User: The target is a response regulator receiver domain-containing protein from Bacteroidota.

Target sequence: MKRKLNSILLVDDDPDDNFYHQIVINKMNMVNQIDIAANGIEALAYLKKEECVAPDIIFLDLNMPKMNGWEFLEEYKHLGISVKAKVLIVILTTSANPDDIKRAKEIEDVTGFETKPLTKELLREILEQHFQDYL

Starting antibody Fv, numbered sequentially along each chain: VH: EVQLVESGGGLVQPGGSLRLSCAASGFTDDDFLFHWVRQAPGKGLEWVASIYDDIGKIYYADSVKGRFTISADTSKNTAYLQMNSLRAEDTAVYYCARPDFDLRTSAFAYWGQGTLVTVSS VL: DIQMTQSPSSLSASVGDRVTITCRASQSIRNKLAWYQQKPGKAPKLLIYSASTLQSGVPSRFSGSRSGTDFTLTISSLQPEDFATYYCQQIFDPYLLTFGQGTKVEIK

Computed backbone of the complex, before any changes:
């Protein structure tokens, strides 16, 4: 890559998924920093920090305690344009429920809906579609 | 035929040092994650240390923190445990272990045979 | 720290018996629990991960289940090769991996 992404935020409470996904992302040598939020509340707190540089990509799980992925997206839509303008949100979940896919397509802030596991192939597709200038 | 082979155990006096090695072979991935687990004679399993080299993270059990250092040489597919200021309670068989990433779990799918460390006057 | 309380510490059983071993976590660990079998003089062997998923090559008489923070390993019909010590391990907290104290299964 000519240029690395600044950061990726993993929003997922499953430590195995977070561990595996960090390894896959790091093997691509594609990003300077990976941060983790264990639920929607932590993810919102991350994004609301005064010193926060918005992540380039958020990988969002739907099933989380305290604030699930859908609830996070509802709160996320109210964040300011300076936070949201360059953030790619990809839902990353355990199964492709047709109702969930339809719901995700109706949410303006959501760029993609994918099933776990996060793969090198999916990451490559995201880079080619949305970050081609970095390749 | 994946293998983990520990070496470097032996008899040492209290306050002494030993360096354990865990040589990995037969793994098709280039991921570098290792755990050290010990078992005192007649006792249960105790996690000691972990190195997650791919994400730059190292963890220690409180019982060994400040005395033991885990490290890796990825060019040799080998993890190390440097044990300093050894005590009688460090006497144990030391195993290295790692997950199988295809299972997408941190459970220890692979274990070495163990190497005995005896700390005695 | 997450404490794993395993019970019983030992049990005596006969070939063909149903054996149940329990492990209790001091807090929620979701399904992030593994079970290991260890025979004397050997390294532990992974039996079950994710609380209930059987490792490849492990006989179907082994099963795992979860109810809240209580986890159970069951051997439906004990075989001669199943006399061993069994350990649970929580793998929820990557900063401190903890094992239960072990359960020794002995021939009656």
């Amino acid at each position: 890559m000519k240029r690395k992404l600044n950061s990726i935020l993993l929003v997922d409470d499953d430590p195995d998924d977070n561990f595996y996904h960090q390894i896959v992302i790091n093997k691509m040598n594609m990003v300077n920093q990976i941060d983790i939020a264990a639920n929607g509340i932590e993810a919102l707190a991350y994004l609301k920090k005064e010193e926060c540089v918005a992540p380039d990509i958020i990988f969002l799980d739907l099933n989380m305690p305290k604030m699930n992925g859908w609830e996070f997206l509802e709160e996320y839509k109210h964040l300011g344009i300076s936070v949201k303008a360059k953030v790619l949100i990809v839902i990353l979940t355990t199964s492709a429920n047709p109702d969930d896919i339809k719901r995700a397509k109706e949410i303006e802030d959501v760029t993609g809906f994918e099933t776990k596991p996060l793969t090198k192939e999916l990451l490559r597709e995201i880079l080619e579609q949305h970050f081609q200038d970095y390749l | 035929e994946v293998q983990l082979v520990e070496s470097g155990g032996g008899l040492v006096q209290p306050g002494g040092s030993l360096r354990l090695s865990c040589a990995a072979s037969g793994f098709t991935d280039d991921d570098f994650l290792f755990h050290w687990v010990r078992q005192a004679p007649g006792k249960g399993l105790e996690w000691v240390a972990s190195i997650y080299d791919d994400i730059g993270k190292i963890y220690y059990a409180d019982s060994v923190k400040g005395r033991f250092t885990i490290s890796a040489d990825t060019s040799k597919n080998t993890a190390y445990l440097q044990m300093n200021s050894l005590r009688a309670e460090d006497t144990a068989v030391y195993y290295c272990a790692r997950p199988d990433f295809d299972l997408r779990t941190s459970a220890f799918a692979y274990w070495g045979q163990g190497t005995l460390v005896t700390v005695s006057s | 720290d997450i404490q794993m309380t395993q019970s019983p510490s030992s049990l005596s059983a006969s070939v063909g018996d149903r054996v149940t071993i329990t492990c209790r976590a001091s807090q929620s660990i979701r399904n992030k629990l593994a079970w290991y079998q260890q025979k004397p003089g050997k390294a532990p062997k992974l039996l079950i991960y994710s609380a209930s998923t059987l490792q490849s090559g492990v006989p179907s008489r082994f099963s795992g289940s979860r109810s809240g923070t209580d986890f159970t390993l069951t051997i439906s019909s004990l075989q001669p090769e199943d006399f061993a010590t069994y350990y649970c391990q929580q793998i929820f907290d990557p900063y401190l991996l903890t094992f239960g104290q072990g359960t020794k299964v002995e021939i009656k």

Model: Every structure and binding effect described here is a computed prediction, not a measurement.

User: What does heavy-chain Lys57Phe do in the first round?

Model: Lys57 sits in CDR-H2, and its contacts are unknown because the starting antibody cannot be placed reliably on the target. With the swap, predicted binding is greatly improved. The complex is now well defined, with Phe57 resting against Phe19 on a target helix. An aromatic ring probably covers that nonpolar side chain better than a flexible, charged lysine can. This becomes the best design so far.

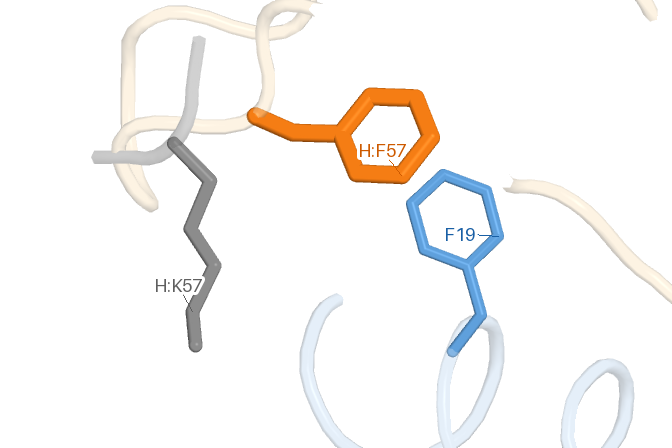
Heavy-chain Lys57Phe is shown beside target Phe19, with the old side chain in gray, the new one in orange and the target's residues in blue. Throughout, dashed lines are the polar contacts of just the one model drawn; the text follows the consensus of the predictions, so the two can differ.

User: How about heavy-chain Ile55Thr, in the same loop?

Model: Ile55 lies against Asn26, farther along that target helix. Predicted binding is sharply reduced, and the antibody no longer has a dependable placement. Threonine keeps isoleucine's branched shape but is smaller and more polar, so the position may need more nonpolar surface. Ile55 stays.

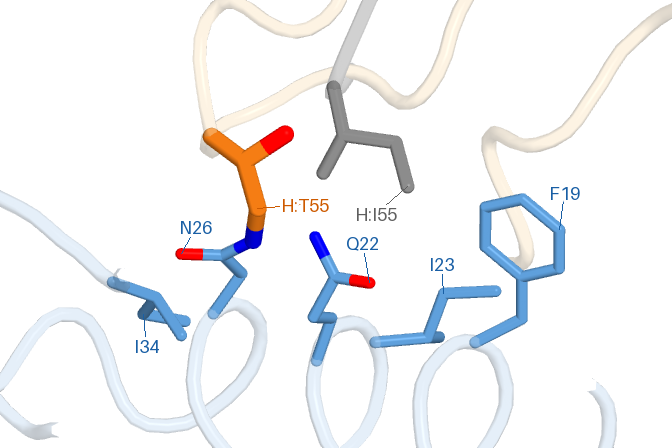
Heavy-chain Ile55Thr is shown with target Phe19, Gln22, Ile23 and Asn26.

User: What happens with heavy-chain Ser106Tyr?

Model: Ser106, in CDR-H3, forms a hydrogen bond to target Asp16. The swap leaves predicted binding much reduced and the binding arrangement uncertain. Tyrosine also has a hydroxyl, but carries it at the far end of a large ring, which probably cannot fit where serine meets the aspartate. Serine is retained.

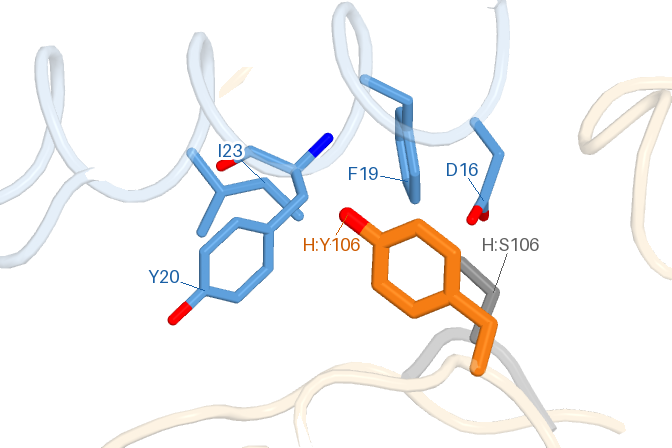
Heavy-chain Ser106Tyr appears with target Asp16, Phe19, Tyr20 and Ile23.

User: And light-chain Arg30Ser?

Model: Arg30, in CDR-L1, makes salt bridges with Asp13 and Asp14 in a target loop and leans on Asp14, though it also comes near the like charge of target Lys116. Predicted binding is reduced. Ser30 only grazes Asp14, and the salt bridges are gone. Their attraction seems to outweigh any repulsion from Lys116, so the arginine is kept.

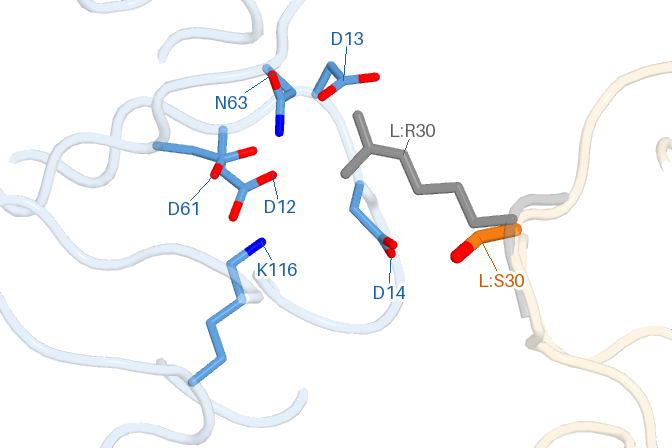
Light-chain Arg30Ser is shown among target residues including Asp13, Asp14 and Lys116.

User: What comes of light-chain Ile91Lys?

Model: Ile91, in CDR-L3, has only marginal contact with target Asp16. Here predicted binding is greatly reduced, and no trustworthy complex emerges. That faint contact does not explain the loss. Isoleucine may help support the antibody's own loops, in a spot where a charge is hard to accommodate. The swap is dropped.

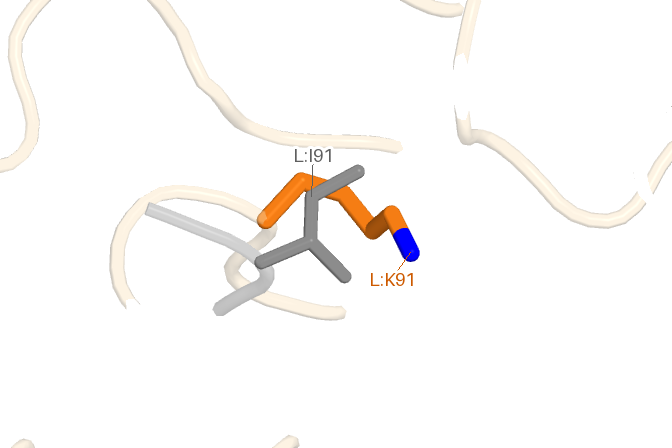
Light-chain Ile91Lys is shown with no target residue near enough to be drawn.

User: Back at heavy-chain position 55, how does Ile55Tyr fare?

Model: The best design so far still has Ile55 against target Asn26. With tyrosine, predicted binding is strongly reduced and the antibody's position becomes unclear. Taken with the threonine result, this suggests a site that wants a medium-sized nonpolar side chain, with little room for a long aromatic one. Isoleucine remains.

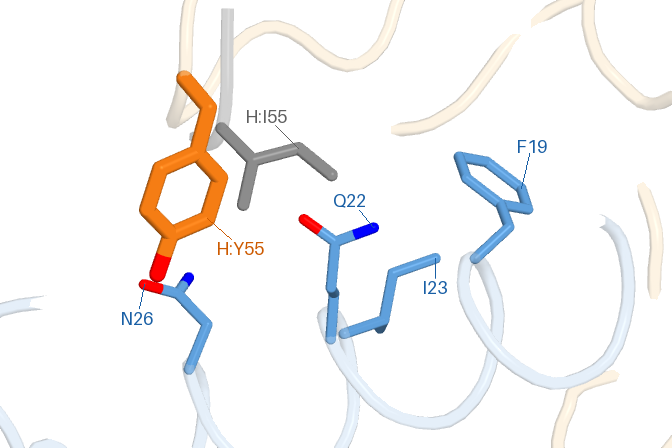
Heavy-chain Ile55Tyr, with the variant laid onto the earlier design's pose, is shown near target Phe19, Gln22, Ile23 and Asn26.

User: What is the effect of heavy-chain Asp29Leu?

Model: Asp29, in CDR-H1, just brushes target Lys27. Predicted binding is reduced by a wide margin, with no reliable docking. So light a contact says little about why. Aspartate might help shape its loop or offer a longer-range attraction to the lysine, and it stays in place.

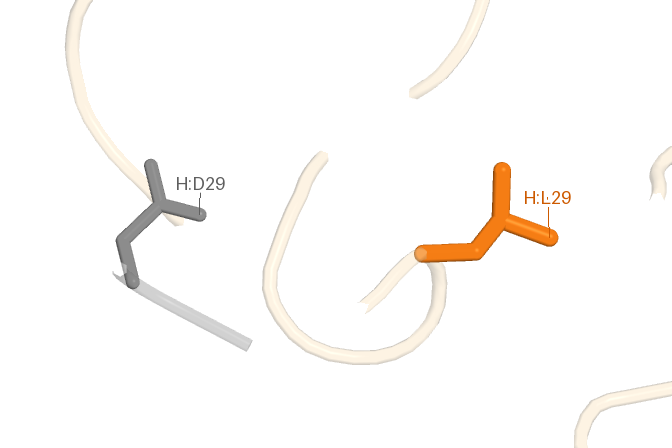
Heavy-chain Asp29Leu is laid onto the earlier design's pose, with no target residue close enough to appear.

User: What about light-chain Phe92Leu?

Model: Phe92, in CDR-L3, lies over target Asp14 and Pro15, where the loop enters the helix, and its backbone hydrogen-bonds to the backbone of Asp16. This round ends with predicted binding heavily reduced and the complex poorly defined. Leucine could make the same backbone bond, so the likelier loss is the flat ring, which suits a proline surface and may hold the backbone in position. Phe92 is kept.

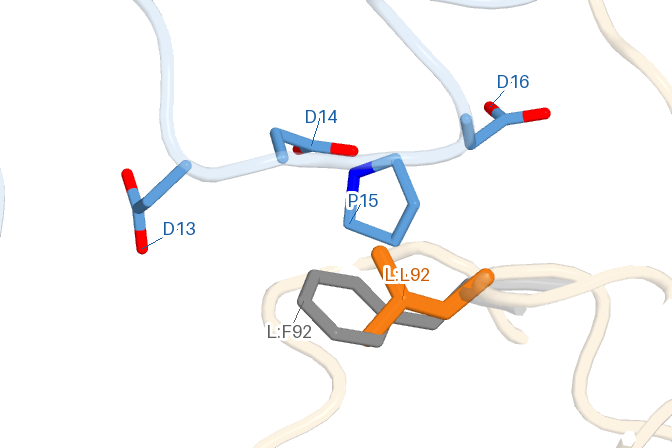
Light-chain Phe92Leu, overlaid on the earlier design's pose, is shown with target Asp13, Asp14, Pro15 and Asp16.

User: How does heavy-chain Tyr52Trp turn out?

Model: Tyr52, in CDR-H2, sits against Ile23 on the target helix. Predicted binding is greatly reduced, and the antibody cannot be positioned with any certainty. Tryptophan is still aromatic, but its wider ring system may crowd the helix or neighboring antibody residues, and it lacks tyrosine's hydroxyl. The tyrosine stays.

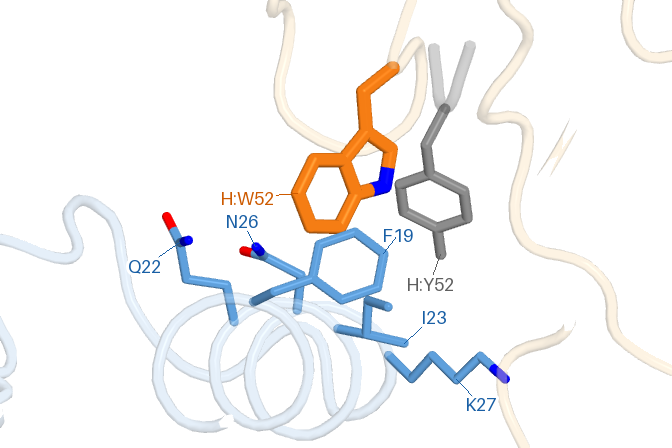
Heavy-chain Tyr52Trp is shown with target Phe19, Gln22, Ile23, Asn26 and Lys27.

User: What does light-chain Pro94Thr change?

Model: Pro94, in CDR-L3, nestles against target Pro15 and Phe19. With threonine, predicted binding is severely reduced. Thr94 still meets Phe19 and now touches Asp16, but loses Pro15, while light-chain Arg30 no longer lies snugly against Asp14. Proline's rigid, nonpolar ring probably both fits the start of the helix and fixes the loop's shape. The design keeps Pro94.

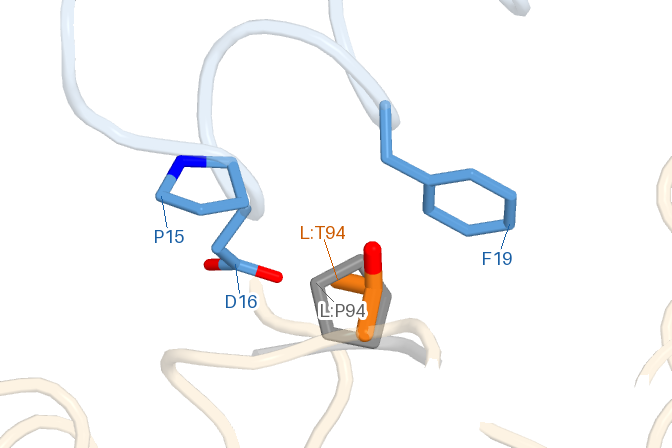
Light-chain Pro94Thr is shown with target Pro15, Asp16 and Phe19.

User: And if the round makes heavy-chain Phe57Glu?

Model: Phe57 is the residue covering target Phe19. The swap leaves predicted binding far reduced, and the well-defined complex is lost. Neither lysine nor glutamate supports a reliable placement here, which suggests that the site needs a nonpolar partner for Phe19 rather than a charge of either sign. Phe57 is carried forward.

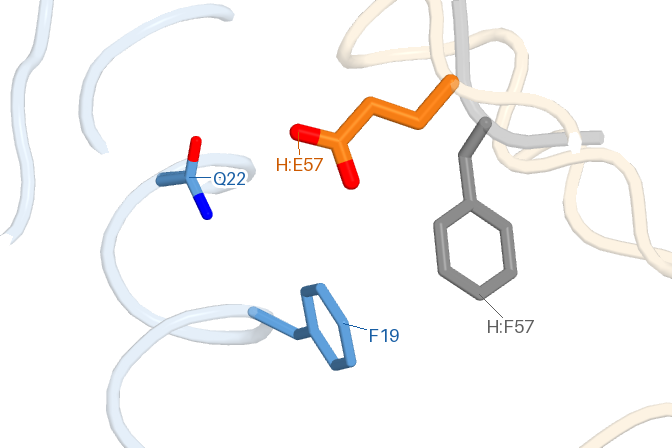
Heavy-chain Phe57Glu appears beside target Phe19 and Gln22.

User: What follows from light-chain Lys32Asn?

Model: Lys32, in CDR-L1, forms salt bridges with target Asp14, Asp16 and Asp17, and also rests along Asp16. Predicted binding is drastically reduced, with no credible arrangement for the pair. Asparagine is shorter and neutral, so it probably can neither reach into this acidic cluster nor balance its charge. Lysine is retained.

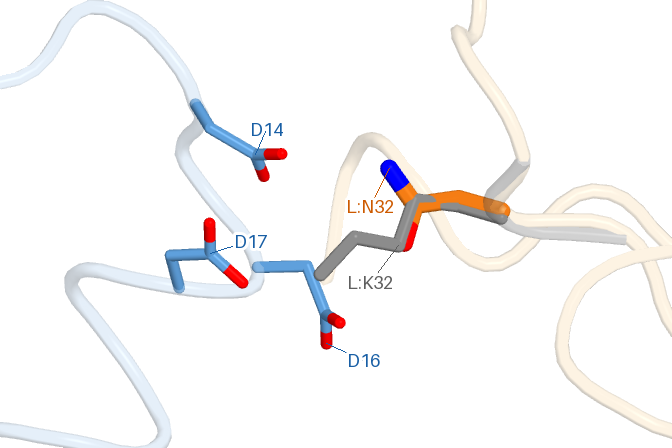
Light-chain Lys32Asn, set onto the earlier design's pose, is shown with target Asp14, Asp16 and Asp17.

User: How does heavy-chain Ile55Leu compare?

Model: Ile55 still has its contact with target Asn26. With leucine, predicted binding is improved. Leu55 keeps Asn26 and also reaches Gln22 and Ile23. Elsewhere, heavy-chain Phe57 gains contact with target Gln22, the backbone of heavy-chain Phe101 hydrogen-bonds to target Tyr20, and light-chain Pro94 meets target Asp16.

Leucine has isoleucine's size but branches farther from the backbone, which may let it settle more closely against the helix, without threonine's polarity or tyrosine's bulk. Leu55 joins Phe57 in the best design so far.

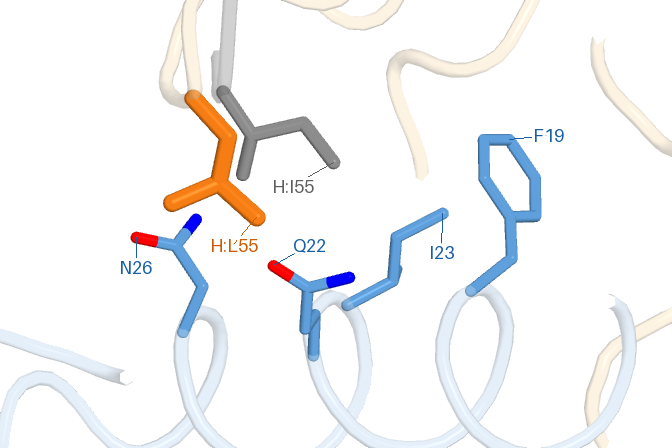
Heavy-chain Ile55Leu is shown with target Phe19, Gln22, Ile23 and Asn26.

User: What happens with heavy-chain Phe101Leu?

Model: Phe101, in CDR-H3, presses against target Tyr20 and Ile23, alongside its backbone hydrogen bond to Tyr20. Predicted binding is very much reduced, and the docking turns uncertain. As at light-chain position 92, being nonpolar does not seem to be enough, and the broad ring is probably needed to span these side chains. Phe101 stays.

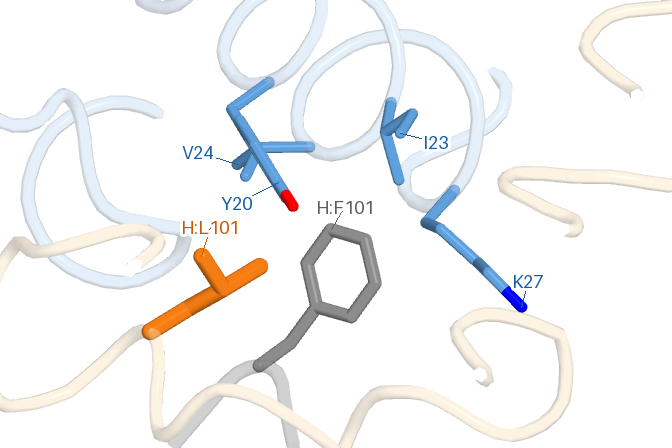
Heavy-chain Phe101Leu is shown with target Tyr20, Ile23, Val24 and Lys27.

User: What does heavy-chain Arg104Tyr do?

Model: Arg104, in CDR-H3, lies along Pro117 and Thr119 in another target loop, without forming a salt bridge. Predicted binding is improved by this swap. Tyr104 keeps those contacts, adds Tyr20 and Val24 on the target helix, and hydrogen-bonds to the backbone of target Lys120. Its ring probably fills the largely nonpolar space between helix and loop better than arginine does, while its hydroxyl finds a polar partner. The swap is kept.

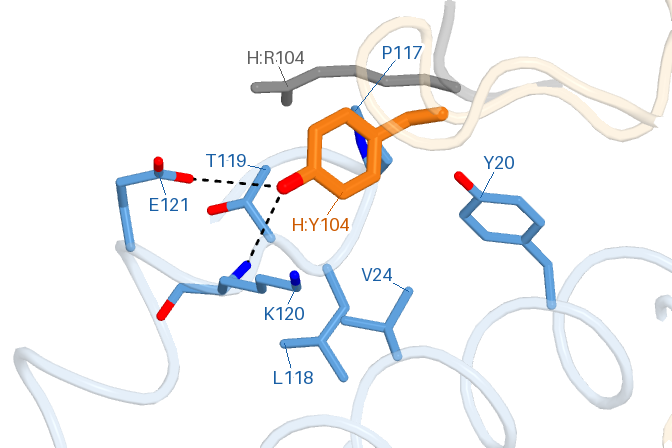
Heavy-chain Arg104Tyr is shown among target residues including Tyr20, Val24, Pro117, Thr119 and Lys120.

User: Which design is best overall?

Model: It is the one carrying heavy-chain Ile55Leu/Lys57Phe/Arg104Tyr, with the light chain unchanged. Its predicted binding is greatly improved over the start, and its modelled interface is well defined.

Final sequence: VH: EVQLVESGGGLVQPGGSLRLSCAASGFTDDDFLFHWVRQAPGKGLEWVASIYDDLGFIYYADSVKGRFTISADTSKNTAYLQMNSLRAEDTAVYYCARPDFDLYTSAFAYWGQGTLVTVSS VL: DIQMTQSPSSLSASVGDRVTITCRASQSIRNKLAWYQQKPGKAPKLLIYSASTLQSGVPSRFSGSRSGTDFTLTISSLQPEDFATYYCQQIFDPYLLTFGQGTKVEIK

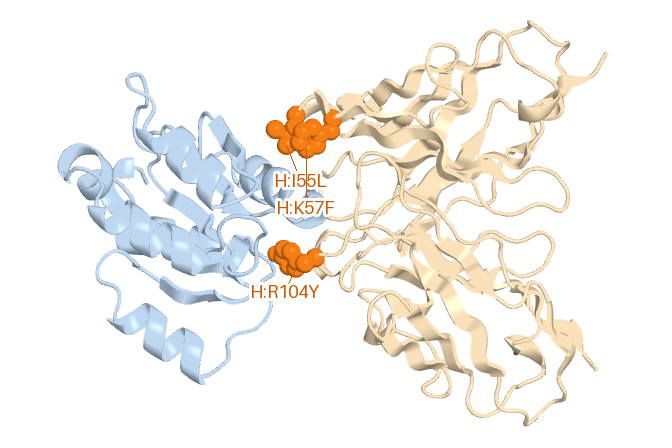
The whole final complex is shown with the target in pale blue, the antibody in pale orange and the side chains that differ from the start as orange spheres.

User: What does this target want from a binder?

Model: The predictions favor closely fitted nonpolar side chains along the target helix from Pro15 to Asn26. On the heavy chain, that means aromatic Phe57 against target Phe19, Leu55 across Gln22, Ile23 and Asn26, and the ring of Phe101 over Tyr20 and Ile23. Heavy-chain Tyr104 links the helix to the target's Pro117 to Lys120 stretch. In the final model, heavy-chain Leu33 also touches target Phe19, and heavy-chain Tyr52 pairs its Ile23 contact with a hydrogen bond to Asn26.

At the start of the helix, they favor positive charge, with light-chain Arg30 facing target Asp13 and Asp14, and light-chain Lys32 facing Asp14, Asp16 and Asp17. A small hydrogen-bond donor, heavy-chain Ser106, suits target Asp16, while the rings of light-chain Phe92 and Pro94 cover target Pro15.

The predictions argue against putting a charge beside target Phe19, removing the charges that meet the aspartates, trading the phenylalanine rings for leucine, or replacing light-chain Pro94 with threonine. They also disfavor extra bulk at heavy-chain positions 52, 55 and 106, and a small polar residue at 55. Even light-chain Ile91 and heavy-chain Asp29, which hardly meet the target, are better kept than swapped as they are here.